User: The target is the putative ATP-dependent RNA helicase TDRD12 from Bombyx mori.

Target sequence: LSKPKICWSQNKNTVKLKILIAGIEDYKLKIEDRAVAFSANHCDVEYGFKLELYGVVDVNKSRHSNKGQYVLVTMTKLMCRNWLALT

Starting antibody Fv, numbered sequentially along each chain: VH: QVQLVQSGAEVKKPGASVKVSCKAFGYTFTGHWMHWVRQAPGQGLEWVGNINPNEGYTKYAQKFQGRVTMTRDTSISTAYMELSRLRSDDTAVYYCARWEEDWSFGAFDVWGQGTMVTVSS VL: DIQMTQSPSSVSASVGDRVTIACRASQDISSQLNWYQQRPGKAPQLLIYASSSLQSGVPSRFSGSGSGTDFTLTINSLQPEDFATYYCQQYDMSPYTFGGGTKLEIK

The predicted pose of the binder on its target:
Amino acid sequence: LSKPKICWSQNKNTVKLKILIAGIEDYKLKIEDRAVAFSANHCDVEYGFKLELYGVVDVNKSRHSNKGQYVLVTMTKLMCRNWLALT
Amino acid sequence: QVQLVQSGAEVKKPGASVKVSCKAFGYTFTGHWMHWVRQAPGQGLEWVGNINPNEGYTKYAQKFQGRVTMTRDTSISTAYMELSRLRSDDTAVYYCARWEEDWSFGAFDVWGQGTMVTVSS
Amino acid sequence: DIQMTQSPSSVSASVGDRVTIACRASQDISSQLNWYQQRPGKAPQLLIYASSSLQSGVPSRFSGSGSGTDFTLTINSLQPEDFATYYCQQYDMSPYTFGGGTKLEIK
Repeated sequence: LSKPKICWSQNKNTVKLKILIAGIEDYKLKIEDRAVAFSANHCDVEYGFKLELYGVVDVNKSRHSNKGQYVLVTMTKLMCRNWLALT
Repeated sequence: QVQLVQSGAEVKKPGASVKVSCKAFGYTFTGHWMHWVRQAPGQGLEWVGNINPNEGYTKYAQKFQGRVTMTRDTSISTAYMELSRLRSDDTAVYYCARWEEDWSFGAFDVWGQGTMVTVSS
Repeated sequence: DIQMTQSPSSVSASVGDRVTIACRASQDISSQLNWYQQRPGKAPQLLIYASSSLQSGVPSRFSGSGSGTDFTLTINSLQPEDFATYYCQQYDMSPYTFGGGTKLEIK
């Protein structure tokens, strides 16, 4: 199972995660209170990961979309404060 | 000054191919993704696809999949779009456009001057 | 694909008028919407990004607003150089689709 490169950024209210895999057509992404899981099949390679998040996110105010060159995950923090790390 | 300069107008017959170039000036070519957008006469803008010029990865709009190829030559800071099996409804101005983004936004901040491709029998 | 619907398709107005152009997305795109201006015979130019932020060098008579699915571009005190076609564009998900355009004409 291949792990795609990821990078992330935050402000007090949100955490954004870029999943750096280009040209995927379908993927599965699950956001839980303290976890995010990703999987996709692309060019006969299986990709996936699960991250245990540093803080708690509001699942109902979190979203994701395919930007073509990456998948962007935007997670709304439950507590408006900076995290010390992604995980 | 950031600038994109495209190759000149082309006249083609149906079934032929065309390759349009887009040379970048004034910025690090591999630091921004390059997109191609077309506009048929009297019509709106239509996204064709993009290329990550650093790694060469491409994404095409479904309607062009199988007929378009986007490439680049980083040594001369130039992107290319090739469209094959041309039809009369491929007649359009083809633009290259630089995608500027950070974590908060993304936009086409610089456009080439456009290349008119005319497909007629 | 996300469909972008602009209205009206054209508008006639006089210099000094206030003009409002609407753009609707087929699904929630947050604030991930841009506006471009295209003068006749020219390439499009970025006007507004992230729904409401003015690009450098754009006059303050232009403003944008909206979030979710409904967005507007407003031009206050219309000037002769503003007669052009305006396009919205979403960048929430690829392909980055454009609205059909709104042509602003001299009355």

Reply: Every structure and outcome here is a computed prediction, with no experimental confirmation.

User: What does VH K59Y/VL Y96N do?

Reply: VH K59 in CDR-H2 grazes target Q69, and VL Y96 in CDR-L3 hydrogen-bonds to the backbone of target K67. Predicted binding is essentially unchanged, so the start remains the running best. The new tyrosine only brushes target G68, and the asparagine has no stable contact. Small shifts elsewhere, including a hydrogen bond from VH W33 to target Q69, may offset the lost bond.

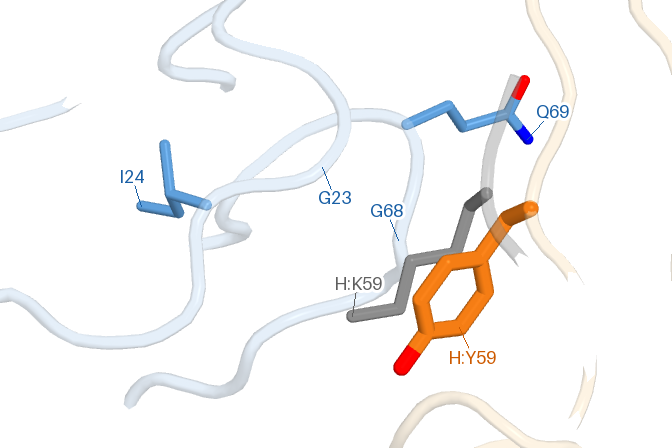
VH K59Y near target G23, I24, G68 and Q69, with the old side chain gray, the new one orange and target residues blue. Only one of the repeated predictions is pictured each time, with dashes for its possible hydrogen bonds; some don't hold up in repeat predictions, and the text doesn't count them.

User: What about VL M93A?

Reply: This CDR-L3 methionine lightly touches target S65 and N66. The mutant ranks about the same and is not kept. Alanine makes the same faint contacts, suggesting that the long side chain contributes little.

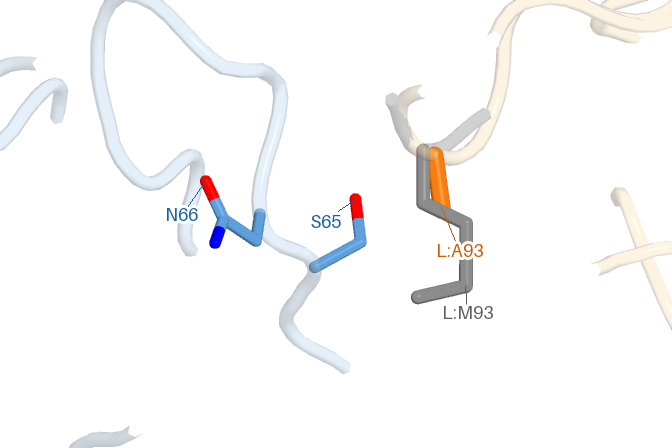
VL M93A beside target S65 and N66.

User: How does VH N50M/T58S fare?

Reply: Both sit in CDR-H2, where N50 hydrogen-bonds to target Q69 and T58 skims the same residue. Predicted affinity stays level, and neither mutation is retained. Methionine rests against target G68 and Q69, while serine makes no lasting contact. Packing may substitute for the hydrogen bond in a roughly even trade.

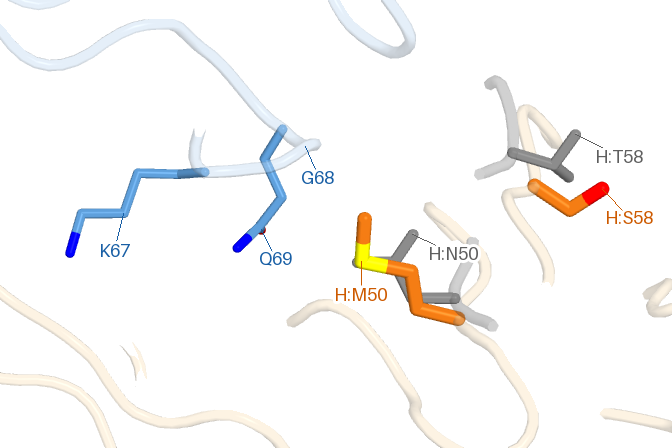
VH N50M/T58S with target K67, G68 and Q69.

User: And VH N50W/VL S94F?

Reply: VH N50 has its bond to target Q69, while VL S94 in CDR-L3 lies against target K67 and pairs backbone to backbone with N66. Predicted binding is improved, making this the running best. The tryptophan covers target G68 and Q69, and the phenylalanine keeps the backbone bond while spreading over N66, K67 and G68. VH K59 also gains a salt bridge to target E25.

Glycine leaves the loop's backbone exposed, which probably suits flat aromatic rings. Neither mutation can be credited alone.

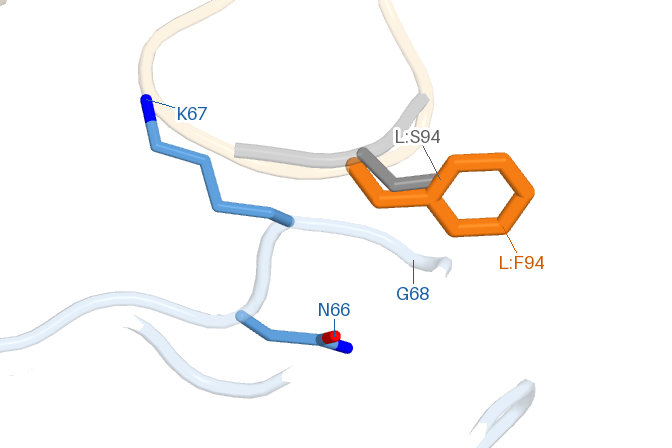
VL S94F alongside target N66, K67 and G68.

User: With those in place, what happens with VH W50T/VL M93F?

Reply: VH W50 lies over target G68 and Q69, and VL M93 just reaches target N66. The result is a large predicted loss, so the pair is dropped. The complex has no reliable modelled arrangement from which to read contacts. Threonine may be too small to replace the ring, but the phenylalanine could also be responsible.

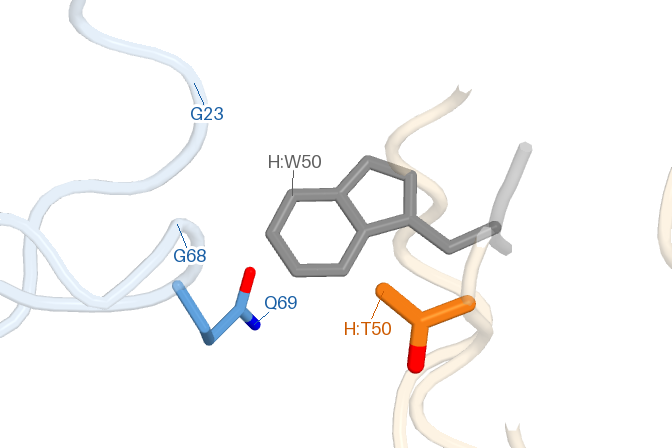
VH W50T with target G23, G68 and Q69.

User: What does VH W33A/W50M give?

Reply: VH W33 in CDR-H1 presses on target A22 and Q69, and VH W50 on target G68 and Q69. This mutant ranks far worse, and both tryptophans stay. Neither replacement holds a contact, and target Q69 instead meets VH N52 and E55. The salt bridge to target E25 and packing at A22 and Y70 disappear, suggesting that the antibody shifts without the two rings.

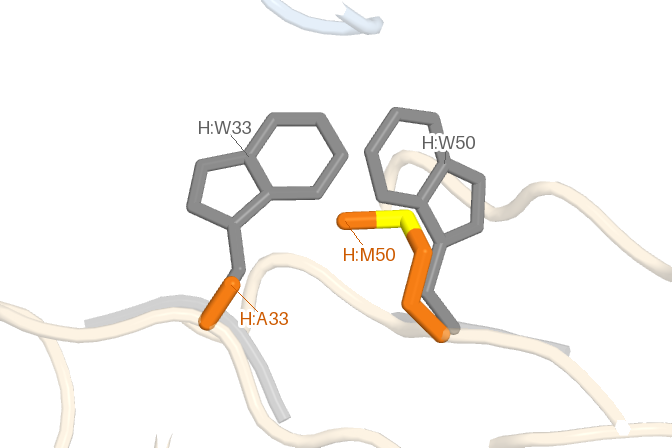
VH W33A/W50M, with the old binder overlaid on the new pose and no target residue near enough to draw.

User: What about VH W33Y alone?

Reply: The tryptophan being replaced spans target A22 and Q69. Predicted affinity is far lower, and the running best stands. The antibody cannot be placed with confidence, so contacts offer no explanation. Aromatic character alone seems insufficient, and the size or shape of the indole may matter.

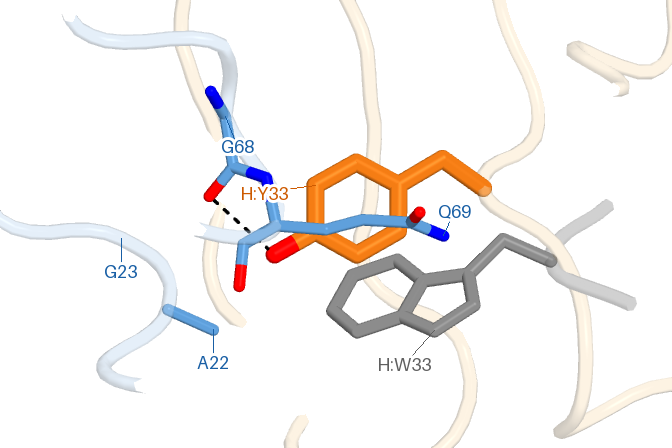
VH W33Y near target A22, G23, G68 and Q69.

User: How does VL D92S compare?

Reply: This CDR-L3 aspartate forms a salt bridge with target R63 and backbone hydrogen bonds to S65 and K67. The mutant underperforms badly in silico and is set aside. No dependable binding geometry emerges. Serine could in principle keep the backbone bonds, so the missing negative charge opposite target R63 is a likely cause.

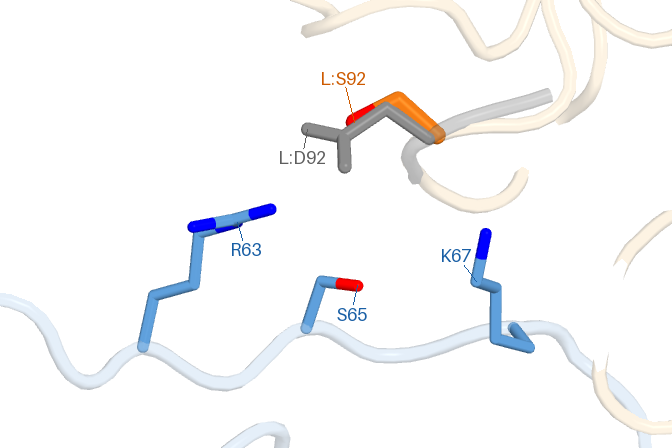
VL D92S with target R63, S65 and K67.

User: What comes of VH S104D/VL M93W?

Reply: VH S104 in CDR-H3 hardly reaches target K16, and VL M93 is similarly marginal at target N66. The pair brings a predicted gain and joins the running best. Aspartate forms a salt bridge with target K16, while tryptophan lies across target Y27, H64, S65 and N66. A few contacts elsewhere lapse, including backbone bonds from VH W103 and VL D92. Either the charge pairing or the broader packing could explain the gain, and this mutant does not separate them.

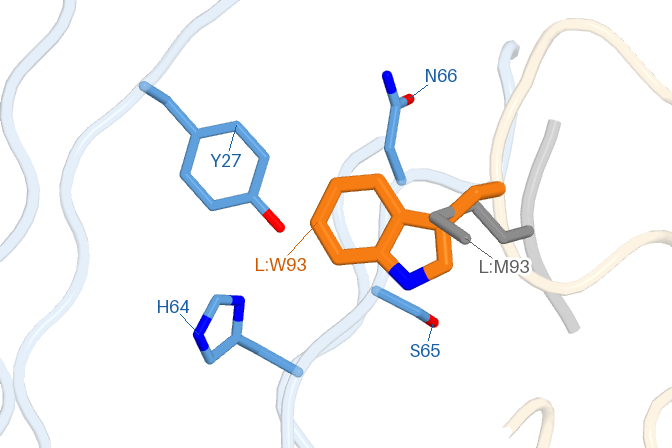
VL M93W beside target Y27, H64, S65 and N66.

User: And VH W103I?

Reply: VH W103 in CDR-H3 sits on the target's strands, touching C7, W8, S9, K16, L17, K18 and L72. Predicted binding is reduced, so tryptophan is retained. Isoleucine reaches only target K16 and K18. It is hydrophobic but probably too compact for this broad surface, and new hydrogen bonds elsewhere do not appear to compensate.

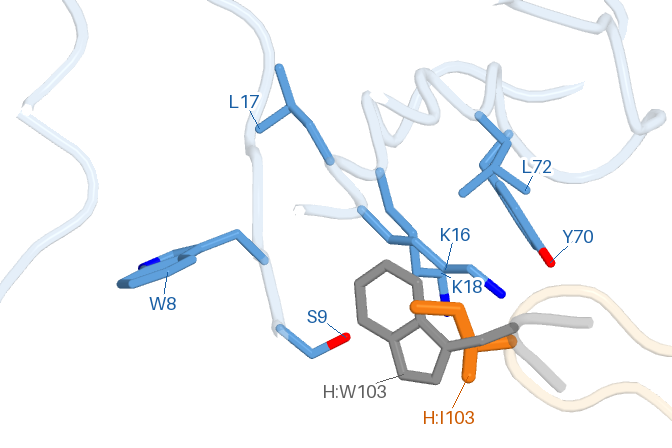
VH W103I with target W8, S9, K16, L17, K18, Y70 and L72.

User: What does VL Q32W do?

Reply: VL Q32 in CDR-L1 hydrogen-bonds to target K67. There is no clear change in predicted binding, and the mutation is not adopted. Tryptophan leans on target K67 and L72, while VH E101 loses its packing against target Q69. The new nonpolar contact may simply balance what is given up.

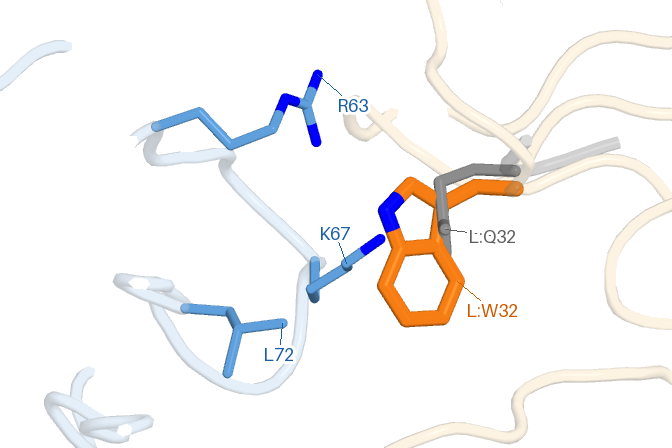
VL Q32W near target R63, K67 and L72.

User: And VL Q32Y?

Reply: The starting point is again glutamine bonded to target K67. Tyrosine outperforms it in silico, and this mutant becomes the running best. The ring touches target K67 and L72 just as tryptophan does, so those contacts do not explain the difference. The smaller ring may let other residues settle: VH W103 gains backbone hydrogen bonds to target K18 and Y70 while leaving L17 and L72, and VL D28 regains one to target R63.

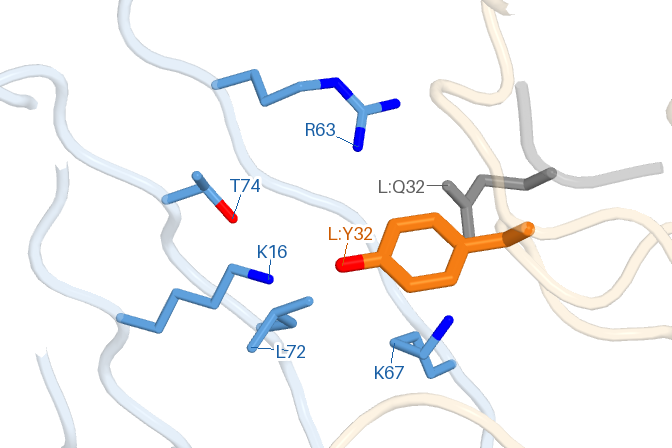
VL Q32Y among target K16, R63, K67, L72 and T74.

User: How does VL W93L fare?

Reply: VL W93 now rests on target Y27, S65 and N66. The mutant ranks level with the running best, which keeps its tryptophan. Leucine contacts only target N66, and VL D92 picks up a salt bridge to target K67. Either that bridge compensates, or the ring's wider coverage adds little.

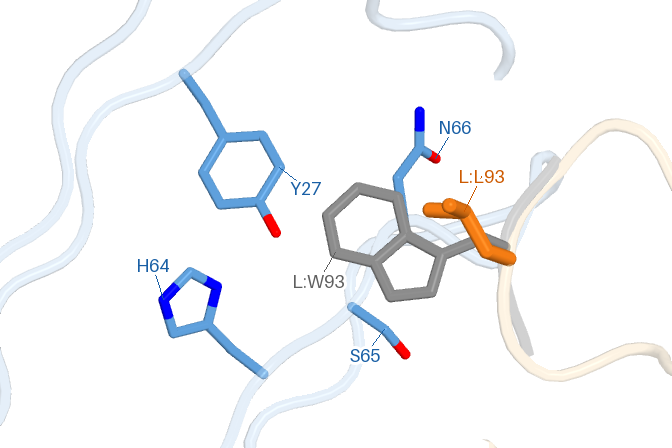
VL W93L with target Y27, H64, S65 and N66.

User: What about VL D28W/W93G?

Reply: VL D28 in CDR-L1 has a backbone hydrogen bond to target R63, and VL W93 covers target Y27, S65 and N66. Predicted affinity is about the same, so neither mutation is carried forward. VL W28 keeps the bond and adds packing against target R63, which also gains a hydrogen bond from VL S30. Glycine scarcely meets target N66.

The mutations could offset each other. Together with the leucine result, though, this hints that VL position 93 is tolerant and that VH S104D may matter more in the earlier pair.

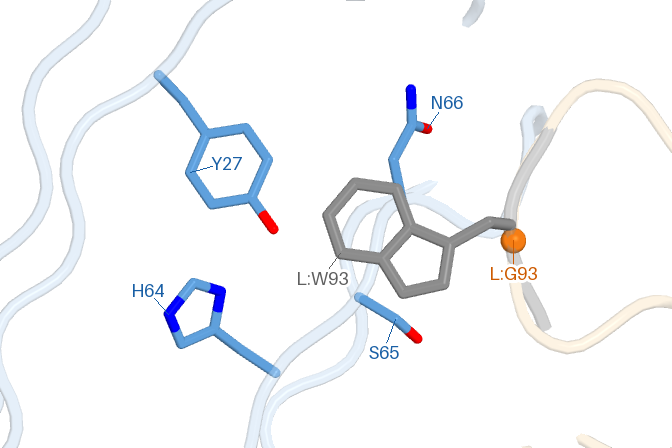
VL W93G near target Y27, H64, S65 and N66.

User: Which design is best overall?

Reply: The one carrying VH N50W/S104D and VL Q32Y/M93W/S94F. It ranks far better than the start, and its interface is confidently predicted.

Its sequence: VH: QVQLVQSGAEVKKPGASVKVSCKAFGYTFTGHWMHWVRQAPGQGLEWVGWINPNEGYTKYAQKFQGRVTMTRDTSISTAYMELSRLRSDDTAVYYCARWEEDWDFGAFDVWGQGTMVTVSS VL: DIQMTQSPSSVSASVGDRVTIACRASQDISSYLNWYQQRPGKAPQLLIYASSSLQSGVPSRFSGSGSGTDFTLTINSLQPEDFATYYCQQYDWFPYTFGGGTKLEIK

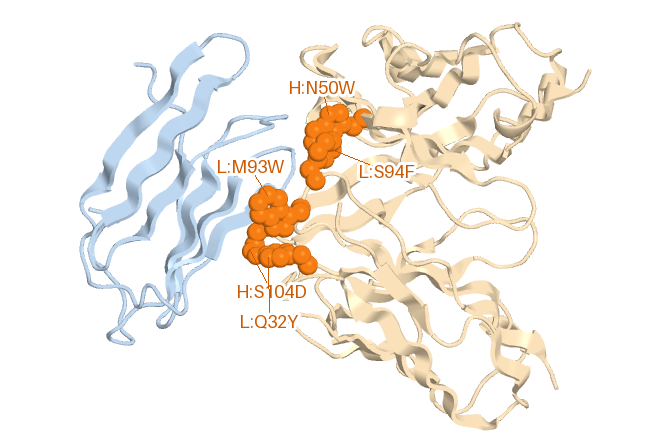
The whole final complex, with the target pale blue, the binder pale orange and side chains that differ from the start as orange spheres.

User: What does this target want from a binder?

Reply: The predictions favor broad aromatic surfaces. Tryptophan suits VH 33, against target A22 and Q69, and VH 103, across the target strands carrying W8 and K18. VH W50 and VL F94 are favored as a pair around target G68. At VL 32, beside target K67 and L72, tyrosine is preferred to glutamine or tryptophan.

They also favor acidic side chains facing basic ones: VL D92 at target R63 and, with less direct support, VH D104 at target K16. VL 93 appears to accept a range of sizes, so extra contact there need not raise predicted affinity. The changes to avoid are shrinking VH W33 or W103, removing the charge of VL D92 and, judging only from paired mutations, giving up the ring of VH W50.